How do you grip a protein surface that is greasy in the middle and charged around the rim? This site on an anti-sigma factor antagonist from Paracoccaceae puts helical leucine, valine and methionine side chains among serines, lysine, arginine and aspartate. A binder has to cover the nonpolar part while accommodating its polar neighbors.

The target sequence: MNVREQERGNVLVLSIDEKRLDAHKAPRLREEIISRIDQGRHLIVIDLAATEFMDSSGLGALVSCLKRLGPQGGIAVASIGSSVSRLFSLTRMNRVFSLHDSVDEAVAQLES

The starting binder, a nanobody: EVQLVESGGGLVQAGGSLRLSCVASGIIGGLNAMAWYRQPPGNERDWVATIVADLATYADSVKGRFTVSRDNAKNTLYLQMNSLEPEDTATYYCWDFNSEIWGQGTLVTVSS

Predicted starting complex, target first:
Amino acid sequence: MNVREQERGNVLVLSIDEKRLDAHKAPRLREEIISRIDQGRHLIVIDLAATEFMDSSGLGALVSCLKRLGPQGGIAVASIGSSVSRLFSLTRMNRVFSLHDSVDEAVAQLES
Amino acid sequence: EVQLVESGGGLVQAGGSLRLSCVASGIIGGLNAMAWYRQPPGNERDWVATIVADLATYADSVKGRFTVSRDNAKNTLYLQMNSLEPEDTATYYCWDFNSEIWGQGTLVTVSS
């Protein structure tokens, strides 16, 4: 799994280079994000611009990361397509995650 | 082949409690995102609660009274229902977001 990092002030942007985030990819997705949390990163944007599909395993990985992060940090999700957006809406995880059309919006939200 | 079997429904007086179970079989990768829905007599199915990993969200009408939990070792989803009201009368269904499969439902009747 290729992950590109970009620093935006105190926000770490992680761009996930995976078309599908399913049971095969979910463990590595979790590991990539949690490693940065454990290194002290508290404000994270997950950029899913390359992702065309995500199932409940991929969503579960993101929830696990949010739980590891705890109340002192934040995770925002950016650049989601219609299929991924539908998963968040149907599961009501759009109540839990900050969802954005762009990385810029997500960064601004976390810095506010 | 995914199968979901709900149980634990019955007749209960208002103010009482019930615990519903949903046993899943044929799910690969464990239980990641599942939900409870309910269908009151003569009405559409309404969302009750979703659990993703170990984070749960609830409909406003049941928040504080209902608790979702699960036992991944048993592939079982639970719904603990407390302070039941006659308006909670419905057939309760579990739902798996990955397989998009419903169970047959379990009837809960709350008498005044």
């Amino acid at each position: 799994m290729n992950v590109r990092e970009q620093e935006r002030g105190n926000v770490l942007v992680l761009s996930i280079d995976e078309k599908r985030l399913d049971a095969h990819k979910a463990p590595r997705l979790r590991e990539e994000i949690i490693s940065r949390i454990d290194q002290g990163r508290h404000l994270i944007v997950i950029d899913l611009a390359a992702t065309e599909f995500m199932d409940s395993s991929g969503l579960g990985a993101l929830v696990s990361c949010l739980k590891r992060l705890g109340p002192q940090g934040g995770i925002a999700v950016a650049s989601i397509g219609s299929s991924v957006s539908r998963l968040f809406s149907l599961t009501r995880m759009n109540r839990v995650f900050s969802l954005h059309d762009s990385v810029d919006e997500a960064v601004a939200q976390l810095e506010s | 082949e995914v199968q979901l079997v709900e149980s634990g429904g019955g007749l209960v007086q208002a103010g009482g409690s019930l615990r519903l179970s949903c046993v899943a079989s044929g799910i690969i990768g464990g239980l990641n995102a599942m939900a409870w829905y309910r269908q009151p007599p003569g009405n559409e199915r309404d969302w009750v609660a979703t659990i993703v990993a170990d984070l749960a969200t609830y409909a406003d009408s049941v928040k504080g009274r209902f608790t979702v939990s699960r036992d991944n070792a048993k592939n079982t989803l639970y719904l603990q229902m407390n302070s039941l009201e006659p308006e909670d009368t419905a057939t309760y269904y579990c739902w798996d977001f990955n397989s998009e499969i419903w169970g047959q439902g379990t009837l809960v009747t709350v008498s005044s």

Numbering runs sequentially along each chain, not by an antibody scheme. Every structure and binding outcome here is computed, not measured. Each trial alters the parent sequence, meaning the best design so far.

## Trial 1: Positions 53, 54 and 100

The binder takes three changes: alanine 53 to valine, aspartate 54 to tyrosine and glutamate 100 to glutamine. In CDR2, Ala53 touches target Val63 and Asp54 forms a salt bridge with target Lys67, while Glu100 in CDR3 has no steady contact.

Make these changes and predicted binding goes up, so this becomes the parent sequence. Val53 reaches target Gly60 as well as Val63, Tyr54 lies against Val63 and Lys67, and Gln100 stays clear. Fuller coverage of the helix may help, but this trial cannot assign credit.

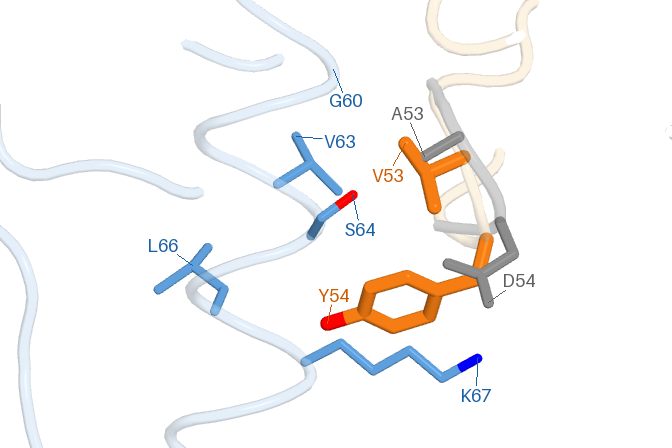
Alanine 53 to valine and aspartate 54 to tyrosine near target Gly60, Val63 and Lys67, with old side chains gray, new ones orange and target residues blue. Throughout, dashed lines are the polar contacts of just the one model drawn; some don't hold up in repeat predictions, and the text doesn't count them.

## Trial 2: Position 32

In CDR1, we change asparagine 32, which now only grazes target Ser56 and Ser57, to tyrosine.

Predicted binding is impaired. Tyr32 makes fuller contact with both serines, but a rigid ring may suit this small polar patch poorly.

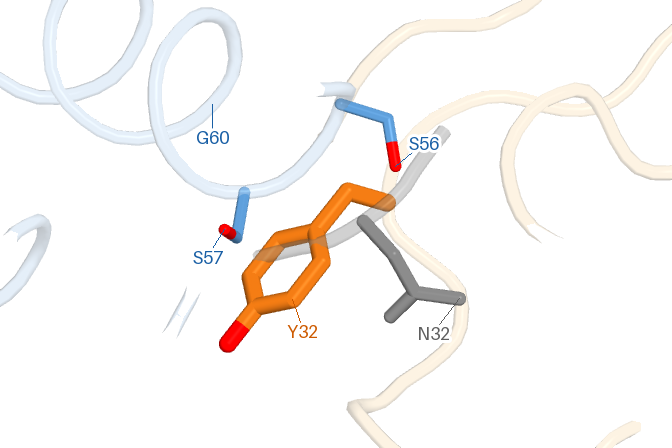
Asparagine 32 to tyrosine beside target Ser56 and Ser57.

## Trial 3: Positions 32, 52 and 55

Binder asparagine 32, valine 52 and leucine 55 all change to phenylalanine. Asn32 skims the serines, Val52 rests on target Leu59, Val63 and Met93, and Leu55 on Val63, Met93 and Val96.

Computationally, this binder compares very unfavorably with the parent sequence, and no reliable complex emerges. The rings may together overcrowd the interface.

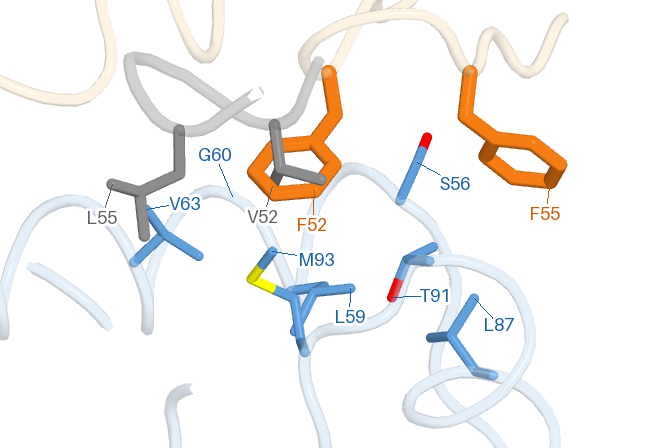
Valine 52 and leucine 55 to phenylalanine near target Leu59, Val63 and Met93.

## Trial 4: Position 54

Binder tyrosine 54, lying against target Val63 and Lys67, changes back to aspartate.

Do this and predicted binding rises, giving a new parent sequence. Asp54 restores the salt bridge with Lys67, which seems worth more than the ring's contact with Val63. The first trial's gain therefore probably came from its other changes.

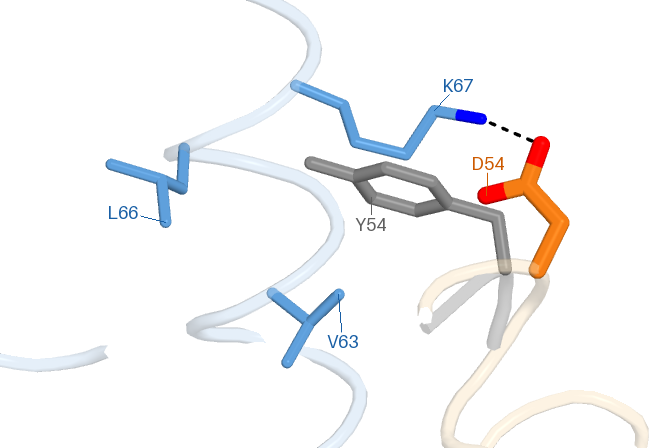
Tyrosine 54 to aspartate near target Val63 and Lys67.

## Trial 5: Positions 52, 55 and 98

The changes are valine 52 to proline, leucine 55 to arginine and asparagine 98 to aspartate. Binder Val52 and Leu55 cover the nonpolar patch. Asn98, in CDR3, touches target Asp55 and hydrogen bonds to Ser56 and Ser57.

Predicted binding is severely impaired, with no trustworthy placement of the binder. Proline could distort CDR2, and arginine brings charge to a greasy surface, though neither is tested alone.

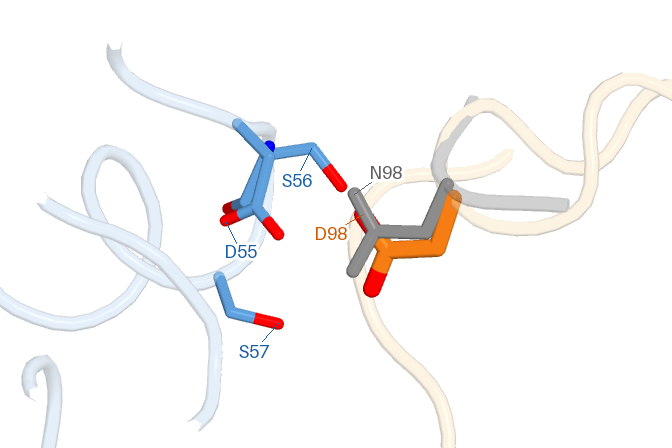
Asparagine 98 to aspartate near target Asp55, Ser56 and Ser57, with the variant laid onto the earlier design's pose.

## Trial 6: Position 57

In CDR2, threonine 57 changes to valine. The threonine only brushes target Thr91, Arg92, Met93 and Val96.

In the model, this binder compares favorably with the parent sequence and replaces it. Swapping a hydroxyl for a methyl keeps the shape, and Val57 settles against Met93. That steadier contact is the likely benefit.

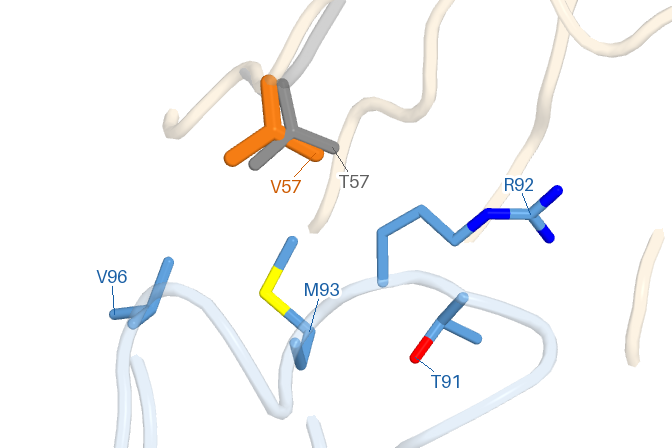
Threonine 57 to valine near target Thr91, Arg92, Met93 and Val96.

## Trial 7: Position 52

Binder valine 52, nestled among target Leu59, Val63 and Met93, changes to threonine.

With this change, predicted binding goes down. Thr52 keeps Leu59 and Val63 but loses Met93. A hydroxyl here probably gives up water without finding a replacement partner.

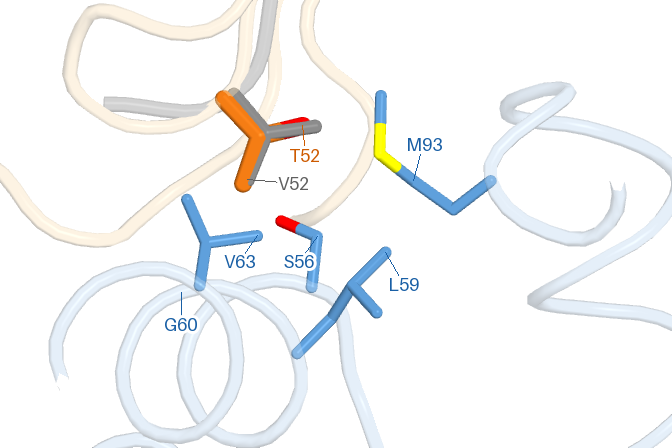
Valine 52 to threonine near target Leu59, Val63 and Met93.

## Trial 8: Positions 32, 52 and 54

We change asparagine 32 to lysine, valine 52 to leucine and aspartate 54 to glutamate. The originals respectively graze the target's serines, sit in its nonpolar patch and pair with its Lys67.

Modelled binding is greatly impaired. Yet Lys32 touches Ser56, Leu52 adds Gly60 to valine's contacts, and Glu54 keeps the salt bridge. The contacts don't explain the loss.

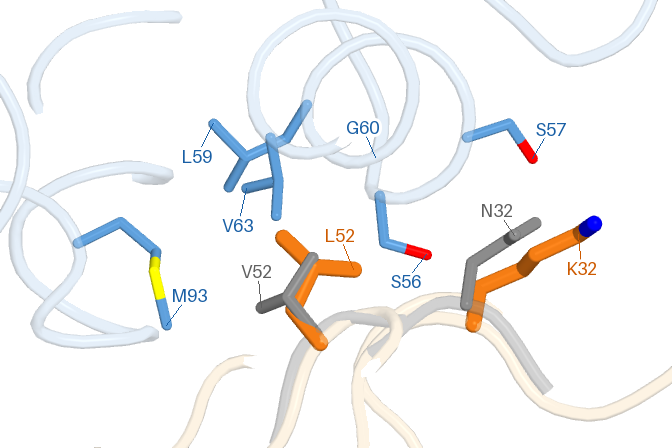
Valine 52 to leucine and asparagine 32 to lysine near target Ser56, Leu59, Gly60, Val63 and Met93.

## Trial 9: Positions 50, 54 and 97

Here threonine 50 changes to alanine, aspartate 54 to glutamate and phenylalanine 97 to isoleucine. Binder Thr50 hydrogen bonds to the backbone of target Thr91, Asp54 pairs with Lys67, and Phe97 leans on Leu90 and Thr91.

Computationally, this binder fares far worse than the parent sequence. Glu54 and Ile97 keep their partners, but Ala50 cannot make the hydrogen bond. Elsewhere, binder Val52 picks up Thr91, binder Trp95 picks up Leu90, and Asn98 leaves target Asp55. The missing bond and smaller side chains may both contribute.

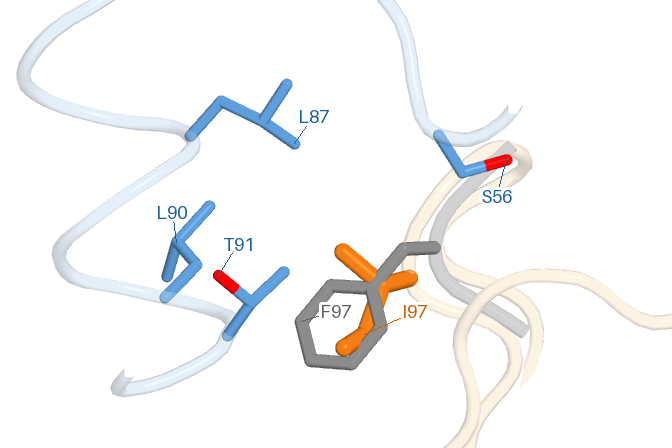
Phenylalanine 97 to isoleucine near target Leu90 and Thr91.

## Trial 10: Positions 55, 57 and 98

The binder's leucine 55 changes to histidine, valine 57 to threonine and asparagine 98 to glutamate. Leu55 and Val57 both contact target Met93, while Asn98 hydrogen bonds to Ser56.

Make these changes and predicted binding falls steeply, leaving no dependable pose. Threonine was already the weaker option at 57, and the other changes may add a poor fit at the nonpolar patch and repulsion from target Asp55.

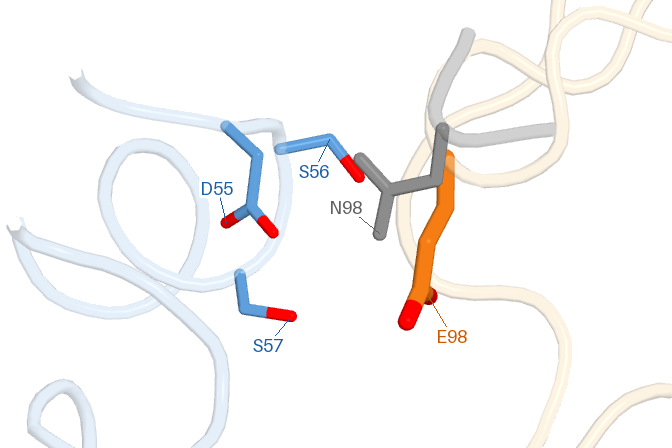
Asparagine 98 to glutamate near target Asp55, Ser56 and Ser57, with the variant laid onto the earlier design's pose.

## Trial 11: Position 57

Binder valine 57, resting on target Met93, changes to glutamine.

Predicted binding is preserved, and the parent sequence stays. Gln57 keeps Met93 and extends to Arg92, Arg95 and Val96, while binder Thr50 loses its hydrogen bond. These effects may cancel. Contact with Met93 seems to matter more here than being strictly nonpolar.

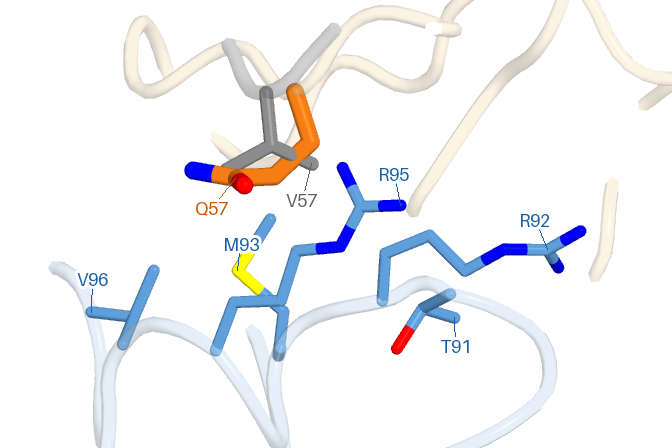
Valine 57 to glutamine near target Arg92, Met93, Arg95 and Val96.

## Trial 12: Position 53

Binder valine 53, which covers target Gly60 and Val63, changes back to alanine.

In the model, this binder compares unfavorably with the parent sequence. Ala53 scarcely reaches either residue. Glycine leaves a hollow on a helix, and valine's extra methyls probably fill it, supporting a role for Val53 in the first trial's gain.

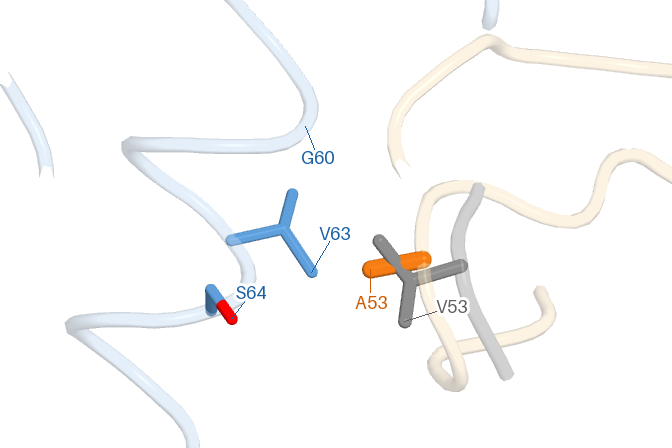
Valine 53 to alanine near target Gly60 and Val63.

## Trial 13: Position 32

Binder asparagine 32, in light contact with target Ser56 and Ser57, changes to glutamine.

Make this change and predicted binding stays put, as does the parent sequence. Gln32 sits more fully against both serines. A flexible amide apparently fits better than tyrosine, but the added contact buys nothing.

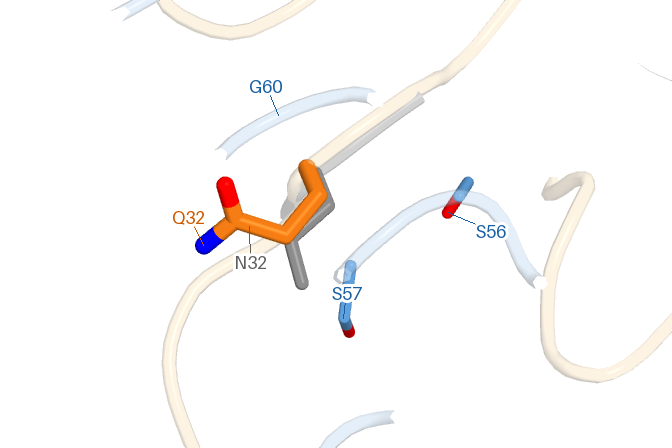
Asparagine 32 to glutamine beside target Ser56 and Ser57.

## Trial 14: Positions 50, 55 and 57

We change threonine 50 to serine, leucine 55 to isoleucine and valine 57 to isoleucine. Binder Thr50 bonds to target Thr91, Leu55 spans Val63, Met93 and Val96, and Val57 touches Met93.

Predicted binding is sharply impaired. Ser50 keeps its bond, but Ile55 holds only Val63, and Ile57 shifts to Arg92, Arg95 and Val96. Binder Tyr58 and Asn98 lose their hydrogen bonds to target Arg95 and Ser56, respectively. Neither isoleucine touches Met93, suggesting that even conservative swaps can together unseat the loop.

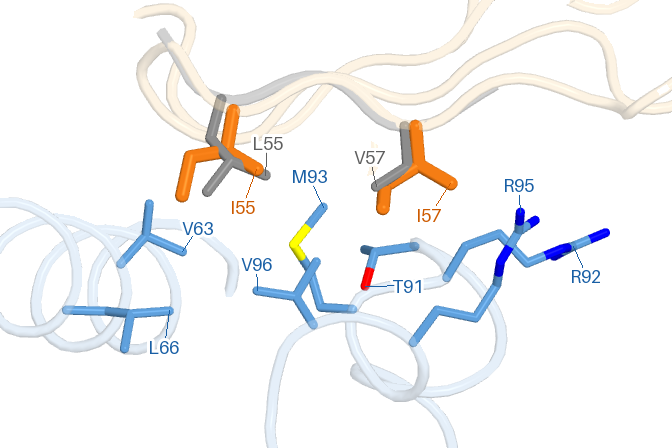
Leucine 55 and valine 57 to isoleucine near target Val63, Met93, Arg95 and Val96.

## Trial 15: Positions 54, 55 and 58

The changes are aspartate 54 to valine, leucine 55 to phenylalanine and tyrosine 58 to valine. Binder Asp54 pairs with target Lys67, Leu55 lies on the nonpolar patch, and Tyr58 makes a backbone hydrogen bond to Arg95.

Computationally, this binder falls far short of the parent sequence. Val54 touches Lys67 without a salt bridge, and Phe55 trades Met93 for Leu66 and Lys67. Val58 loses the hydrogen bond, although Val57 now reaches Arg95. Any of these losses could matter.

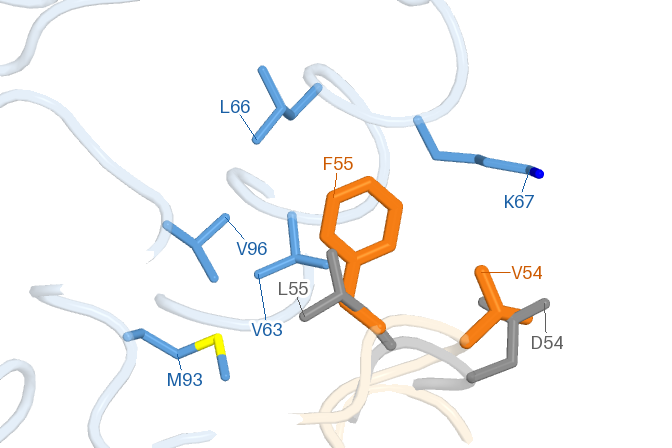
Leucine 55 to phenylalanine and aspartate 54 to valine near target Val63, Leu66, Lys67 and Met93.

## Trial 16: Position 98

Binder asparagine 98 changes to aspartate. The asparagine touches target Asp55 and hydrogen bonds to both the backbone and side chain of Ser56.

With this change, predicted binding holds steady, and the parent sequence is kept. Asp98 retains those bonds, which may offset having a like charge near Asp55. Binder Val53 also loses contact with target Val63. The collapse in trial 5 thus probably owes more to its proline or arginine.

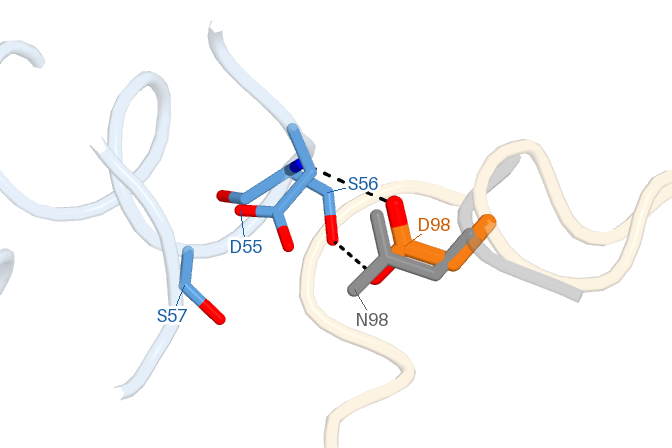
Asparagine 98 to aspartate near target Asp55, Ser56 and Ser57.

## What this target wants

The best design overall comes from trial 6: EVQLVESGGGLVQAGGSLRLSCVASGIIGGLNAMAWYRQPPGNERDWVATIVVDLAVYADSVKGRFTVSRDNAKNTLYLQMNSLEPEDTATYYCWDFNSQIWGQGTLVTVSS

It carries alanine 53 to valine, threonine 57 to valine and glutamate 100 to glutamine, the last never tested alone. Its interface is modelled with confidence, and its predicted binding is far better than the starting binder's.

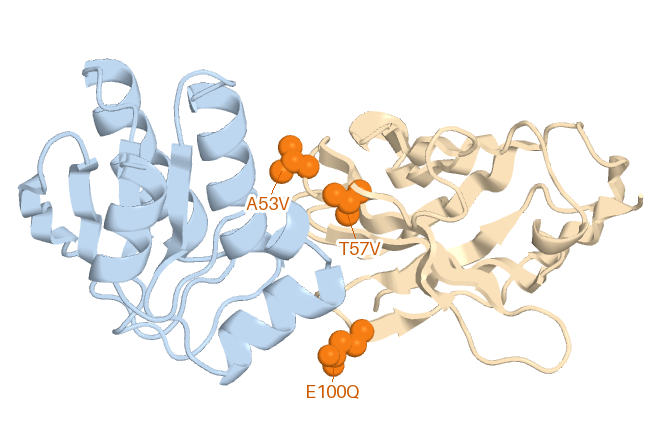
The final complex, with the target pale blue, the binder pale orange and side chains that differ from the start as orange spheres.

The predictions favor compact nonpolar side chains in CDR2: Val52 against target Leu59, Val63 and Met93, and Val53 over Gly60. Position 57 does best when it reaches Met93, with valine or glutamine. Leu55 looks worth keeping, though it was only ever replaced alongside other changes.

Around that core, the models favor binder Asp54 paired with target Lys67, and asparagine or aspartate at 98 bonding to Ser56. The best design also keeps binder Thr50 and Phe97 at target Thr91, and binder Trp47 and Tyr58 at target Arg95.

The predictions argue against tyrosine at binder positions 32 and 54, threonine at 52 or 57, and alanine at 53. On this surface, they reward a close fit over extra bulk.